User: What surface does this nanobody cover on its target, ribulose-phosphate 3-epimerase from the Parcubacteria group?

Target: MRLQAYVLTSLTEIIPAILTDSSDKFRELVHKLEFHTGRIHIDIADGDFVPNKTIKGYNDLREIKSSAQFDVHLMVKRPQEVIKEWFNTQAERFIIHAESDVNLNEIIKDIKERNRKVGLSLNPETYVDKIEQYLNEIDFVQFMTVHPGFQGSNFVNEVVDKISAFHKKYPDIMIMCDGGITSETAPKLVKAGASVLVSGSYIVKSQNFKKAIEELNGAILK

Starting nanobody: QVQLQESGGGLVQPGGSLRLSCAASGRTDSIDYMSWFRQAPGKEREFVAVAFWSTGSTFYADSVQGRFTVSRDDAKNTVYLQMNSLKPEDTAVYYCAIRLFRRGGPPLEYWGQGTQVTVSS

Structure prediction before any mutation:
Amino acid sequence: MRLQAYVLTSLTEIIPAILTDSSDKFRELVHKLEFHTGRIHIDIADGDFVPNKTIKGYNDLREIKSSAQFDVHLMVKRPQEVIKEWFNTQAERFIIHAESDVNLNEIIKDIKERNRKVGLSLNPETYVDKIEQYLNEIDFVQFMTVHPGFQGSNFVNEVVDKISAFHKKYPDIMIMCDGGITSETAPKLVKAGASVLVSGSYIVKSQNFKKAIEELNGAILK
Amino acid sequence: QVQLQESGGGLVQPGGSLRLSCAASGRTDSIDYMSWFRQAPGKEREFVAVAFWSTGSTFYADSVQGRFTVSRDDAKNTVYLQMNSLKPEDTAVYYCAIRLFRRGGPPLEYWGQGTQVTVSS
């Protein structure tokens, strides 16, 4: 009898992102993506934390019937003012910007008491020391690899070194990267220690969502 | 829940050819891709080739590009690795891996036991 062995490898997950100001487009994209991924990343922007403004999102997600799991990335100035609406949705993981106008201890506690997962996001200019006191209480760290809120922003190469240093110091903390994910940038981030890559336009503006996801996976396998 | 059976390894002279097979059984109704890795003694396991199930796309490590071809038989849930122009540096244990797509969760990954390929005069 041949025994099958599980090998725990650094399995990197590609997560498609939706950024839209249209409820109809949001619904359309969820239903197109759910056949190609088990998880979808929802970008929410209030026009205050970043110049972009999206749907508010929580009513839209509540109305979705999908087997996919959902992450919510709150690019909002005061996430505490909207988070309770999101607790009435199926969203599983919440990503809070360390630069938000919020008491991080309180919002982390609130999310965890609701049996949801929480990550802290860092903009490219924000150093890790801003969040080091919370690492024992959060489920992951998200590194923005572009300045948030701008489509087509340039990839910030300096963040790769920040990720690598963080991973070396905290090898057990899950690292998510968001912004500028392409077949060229993805391998650099995986080598630096990323376990999750969030990709928006590379996937959703492609002619074939599944092919785009396969190209990213192929690039990180090499 | 998924079992992988590699076969086709063996001893071959430099410049020769071998064809590896990997048959997947069990719950295989959601294959994302099947891939080949190899590990030489004292070295880290390295990527060799991948076949994606949905589009049929294939990708190869630079060290085998142009010499190795991955293909699949969907009816048998089997992936093949045709290895041509073999070199002593290709000597390794070759592992098959399968990644299953999962709706509503992270993907699942399973590995075979491996098959030995030895390229020697």

Reply: CDR2 lies against the target's C-terminal helix, around Glu214, while CDR3 reaches the target's N-terminal segment and loops near His36 and Ser67. Numbering is sequential along each chain. All structures and binding outcomes here are computed, not measured. Each design modifies the best so far, called the parent.

User: What's the binding outcome of changing the nanobody's phenylalanine 52 to arginine and glycine 104 to histidine?

Reply: A large predicted reduction. In the parent, Phe52 rests against target Glu214, Asn217 and Gly218, and Gly104's backbone hydrogen-bonds to target Ser67 and Gln69. The design has no reliable pose, and neither substitution can be blamed alone.

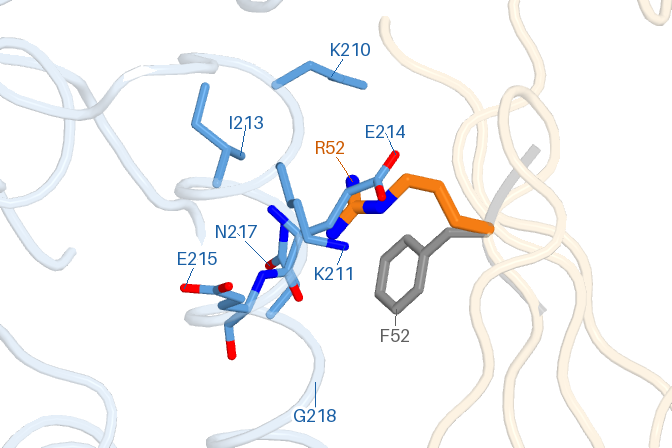
Phenylalanine 52 (gray) to arginine (orange), overlaid on the parent's pose, with target Glu214, Asn217 and Gly218 in blue. In every panel, a dashed line is a polar contact in that particular model; the text goes by what most predictions agree on, which may be fewer bonds.

User: Is threonine 55 to tyrosine harmful or helpful?

Reply: Helpful, the predictions say, so this becomes the parent. Threonine touches target Lys211 and hydrogen-bonds to Glu214. The larger tyrosine spreads across target Asn208, Lys210 and Lys211, and the nanobody backbone from 54 to 57 now hydrogen-bonds to Glu214. These gains probably outweigh nanobody Asp32's lost salt bridge with Lys210.

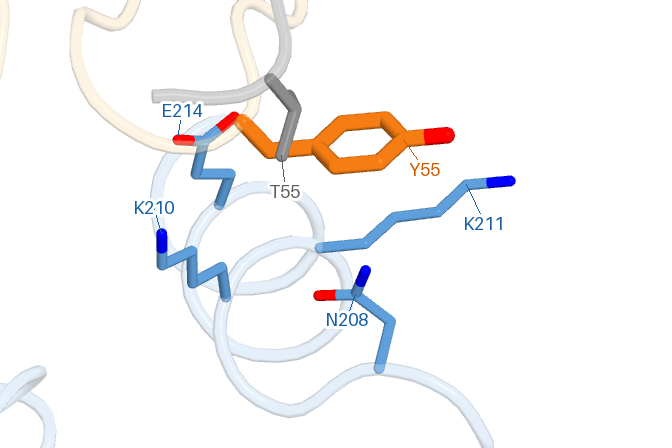
Threonine 55 to tyrosine, beside target Asn208, Lys210, Lys211 and Glu214.

User: With phenylalanine 52 to glycine, is binding tightened or loosened?

Reply: Greatly loosened, as modelled. The ring's packing against the target helix dwindles to a faint contact with Glu214. Nanobody Tyr33 and Val50 gain contacts nearby, but apparently cannot replace it.

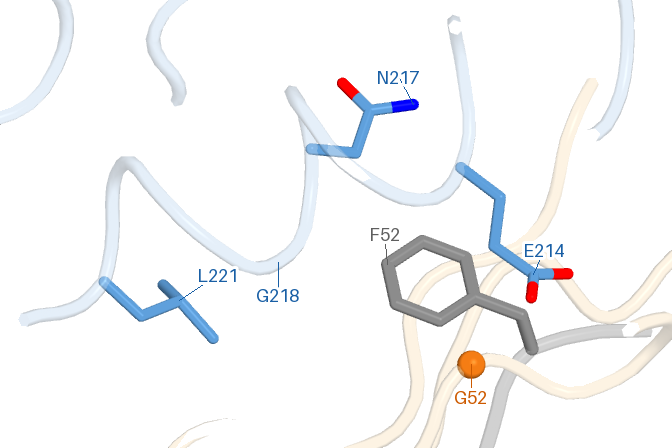
Phenylalanine 52 to glycine, facing target Glu214, Asn217 and Gly218.

User: What comes of arginine 102 to serine with glutamate 109 to leucine?

Reply: A predicted improvement, and both carry forward. Position 102 still only grazes target Gly38, position 109 still meets target Leu11, and nanobody Arg99 gains a hydrogen bond to target Asn217. Leucine may suit its nonpolar neighbour better than glutamate does, but either substitution could be responsible.

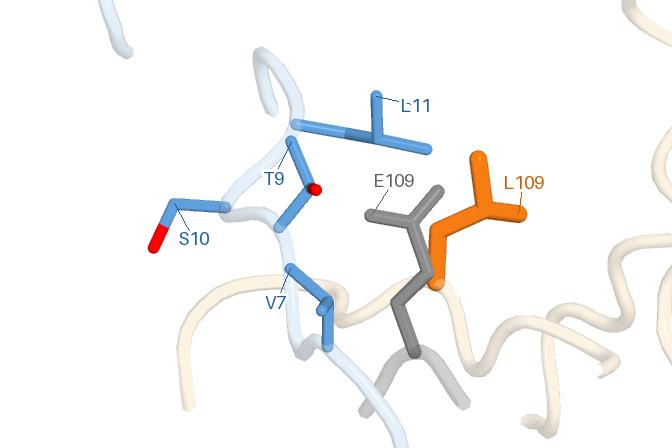
Glutamate 109 to leucine, near target Ser10 and Leu11.

User: Is serine 54 to tyrosine harmful or helpful?

Reply: Very harmful, by prediction. Serine lightly brushes target Lys210 and Glu214. Tyrosine presses against Lys210, but nanobody Gly56 and Ser57 lose their backbone hydrogen bonds to Glu214, suggesting that the bulk displaces the loop.

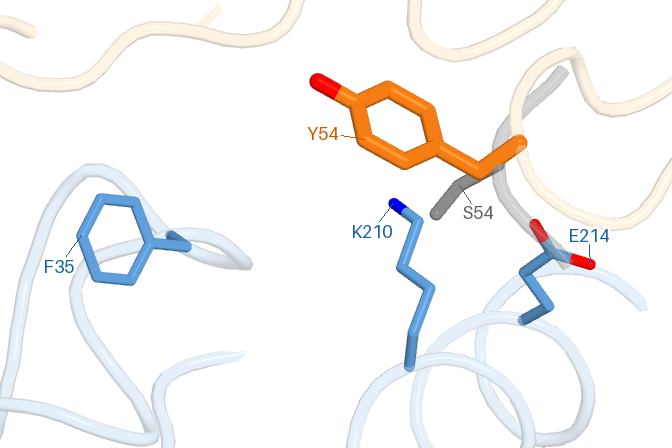
Serine 54 to tyrosine, with target Lys210 and Glu214.

User: Do tyrosine 55 to histidine and leucine 109 to isoleucine together tighten or loosen binding?

Reply: They are predicted to loosen it sharply. In the parent, Tyr55 covers target Asn208, Lys210 and Lys211, and Leu109 meets target Leu11. A smaller ring or different branching could spoil those fits, but there is no dependable pose to show which.

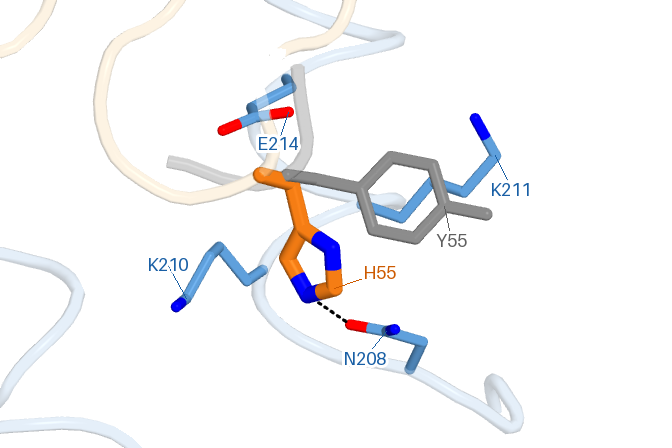
Tyrosine 55 to histidine, beside target Asn208, Lys210 and Lys211.

User: What's the outcome of serine 57 to aspartate with glycine 104 to proline?

Reply: A large computed reduction, with no trustworthy pose. The parent's Ser57 hydrogen-bonds to target Glu214, which could repel aspartate. Gly104 skims target Gly38, Arg39 and Gln69, and proline would restrict its backbone. The two effects cannot be separated.

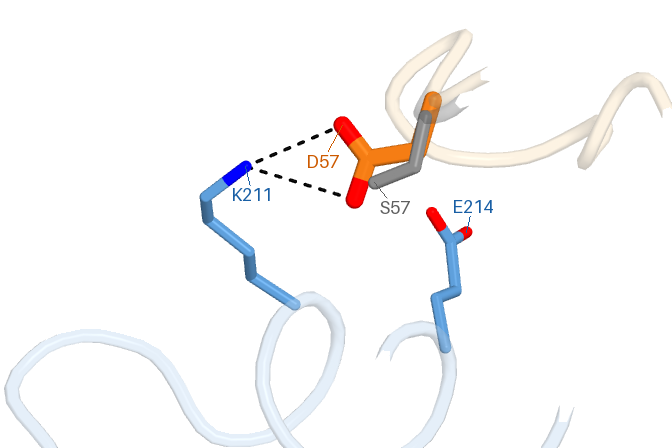
Serine 57 to aspartate, near target Lys211 and Glu214.

User: Does serine 57 to tyrosine harm or help?

Reply: It is expected to do considerable harm. Serine holds target Glu214 through both backbone and side chain, where a bulky ring may not fit. The design cannot be placed confidently, so its new contacts are unknown.

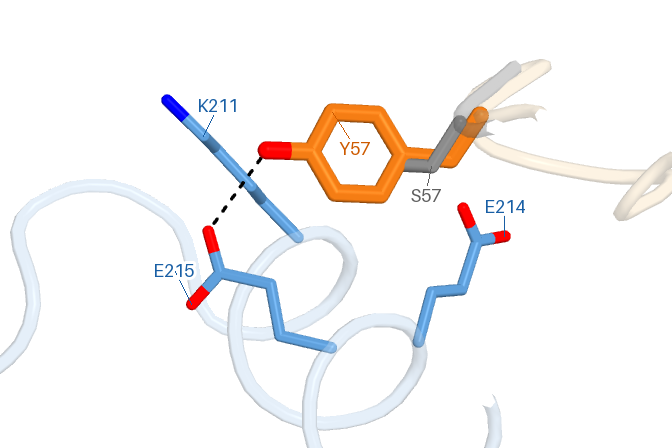
Serine 57 to tyrosine, with target Lys211, Glu214 and Glu215.

User: With serine 54 to lysine, is binding tightened or loosened?

Reply: Much loosened, by the look of the prediction, which yields no credible pose. Serine sits lightly against target Lys210 and Glu214. Lysine might be repelled by Lys210, though tyrosine's similar result suggests size as a shared problem.

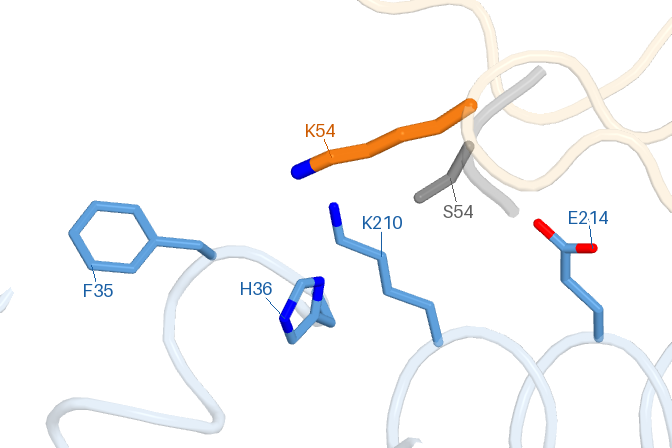
Serine 54 to lysine, overlaid on the parent's pose beside target Lys210 and Glu214.

User: What does tyrosine 110 to methionine do to binding?

Reply: No meaningful shift is predicted, so the parent stays. Its Tyr110 has no persistent target contact. Methionine reaches target Leu8, and nanobody Leu108 and Trp111 gain contacts with target Ser10 and Val7. Why these bring no benefit is unclear.

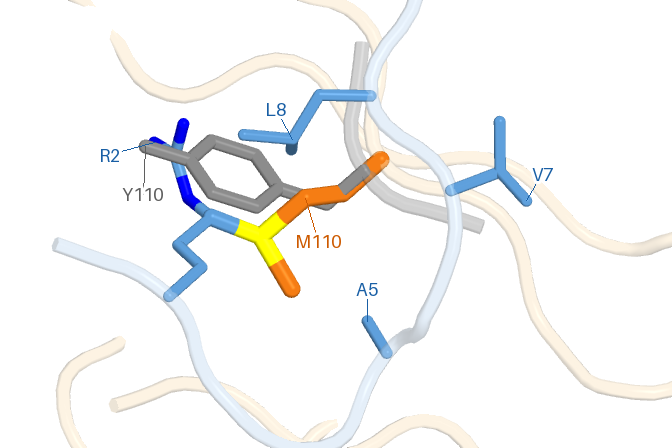
Tyrosine 110 to methionine, near target Val7 and Leu8.

User: Is phenylalanine 52 to threonine harmful or helpful?

Reply: Strongly harmful, as computed, leaving no reliable pose. Threonine presumably cannot reproduce the ring's broad contact with target Glu214, Asn217 and Gly218.

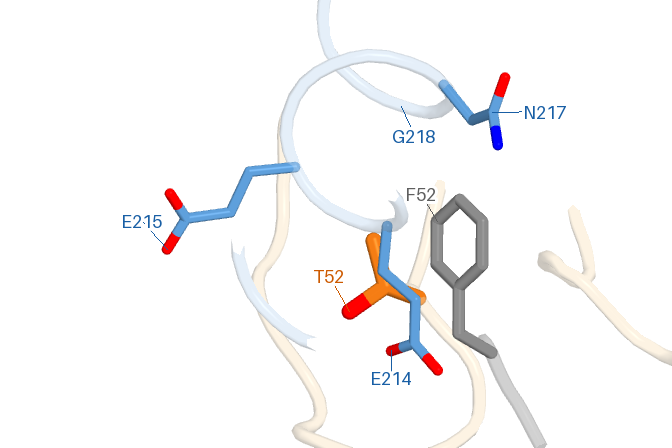
Phenylalanine 52 to threonine, facing target Glu214, Asn217 and Gly218.

User: Does leucine 108 to arginine tighten or loosen binding?

Reply: It tightens predicted binding, making this the parent. Leucine only grazes target Leu8, arginine finds no lasting partner, and nanobody Pro107 loses its packing against target Glu13. The contacts do not explain the gain.

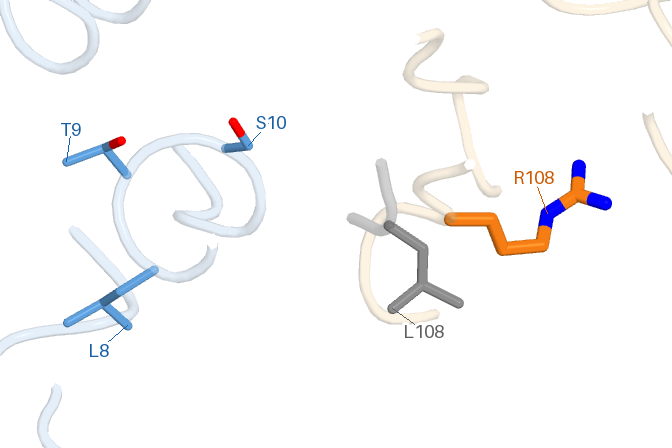
Leucine 108 to arginine, near target Leu8, Thr9 and Ser10.

User: What's the binding outcome of glycine 105 to aspartate?

Reply: A modelled reduction. Glycine brushes target Glu13 and Arg39, while aspartate brushes only Glu13, whose like charge may explain why the pose shifts. Nanobody Pro107 gains contacts, but Tyr33 loses its hydrogen bond to target Ser10, and framework Phe37 and Arg45 leave target Tyr6.

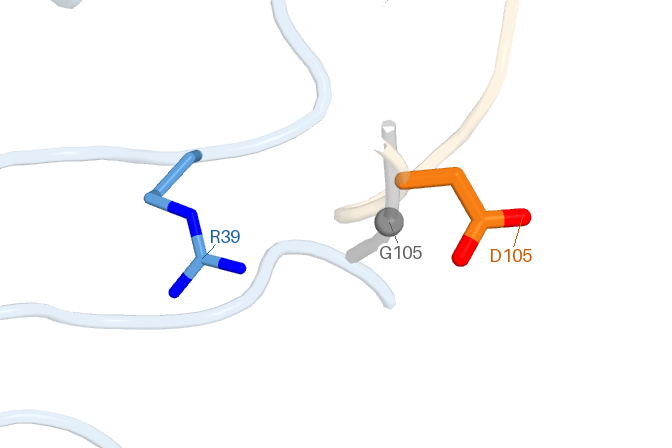
Glycine 105 to aspartate, beside target Arg39.

User: Is serine 57 to arginine harmful or helpful?

Reply: Harmful, the predictions indicate. Arginine keeps the packing and backbone hydrogen bond with target Glu214 and adds a salt bridge to target Glu215, but serine's side-chain hydrogen bond disappears. Nanobody Tyr55, Arg99 and Arg103 also lose contacts, seemingly outweighing gains at Asp32, Ser54 and Phe59.

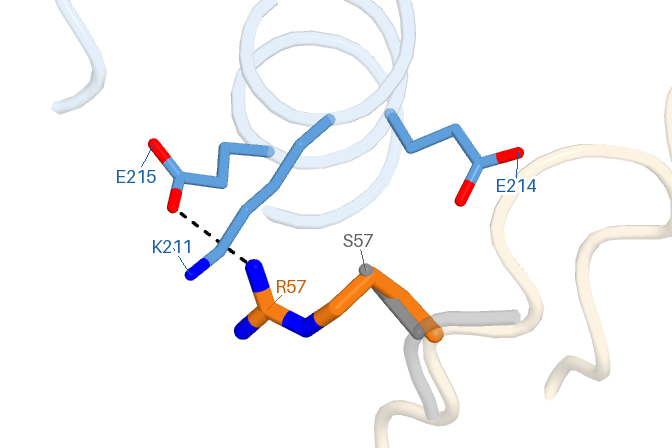
Serine 57 to arginine, with target Lys211, Glu214 and Glu215.

User: Which design is best overall?

Reply: The one combining threonine 55 to tyrosine, arginine 102 to serine, leucine 108 to arginine and glutamate 109 to leucine. Its predicted binding is far better than the starting nanobody's, and its interface is confidently modelled.

Final nanobody: QVQLQESGGGLVQPGGSLRLSCAASGRTDSIDYMSWFRQAPGKEREFVAVAFWSYGSTFYADSVQGRFTVSRDDAKNTVYLQMNSLKPEDTAVYYCAIRLFSRGGPPRLYWGQGTQVTVSS

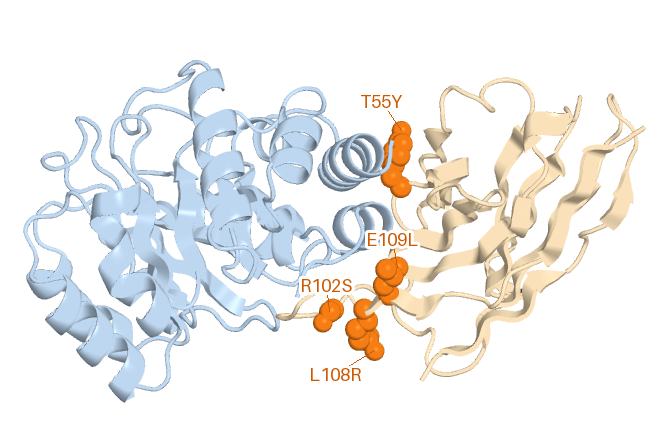
The final complex, with the target pale blue, the nanobody pale orange and substituted side chains as orange spheres.

User: What does this target want from a binder?

Reply: The predictions favor a CDR2 that fits closely around target Glu214: phenylalanine at 52 against the helix, tyrosine at 55 across target Lys210 and Lys211, and small serines at 54 and 57 within a run of backbone hydrogen bonds.

In CDR3, the favored design sets nonpolar Pro107 and Leu109 against target Leu11 and Phe101 against the target's His36 loop, while Arg99, Arg103 and Gly104 supply hydrogen bonds. Leu109 is supported only together with Ser102, and Arg108 is favored without an evident contact.

The predictions argue against losing the ring at 52, adding bulk at 54 or 57, or placing aspartate at 105. In these models, even a new salt bridge can be a poor trade for existing hydrogen bonds and packing.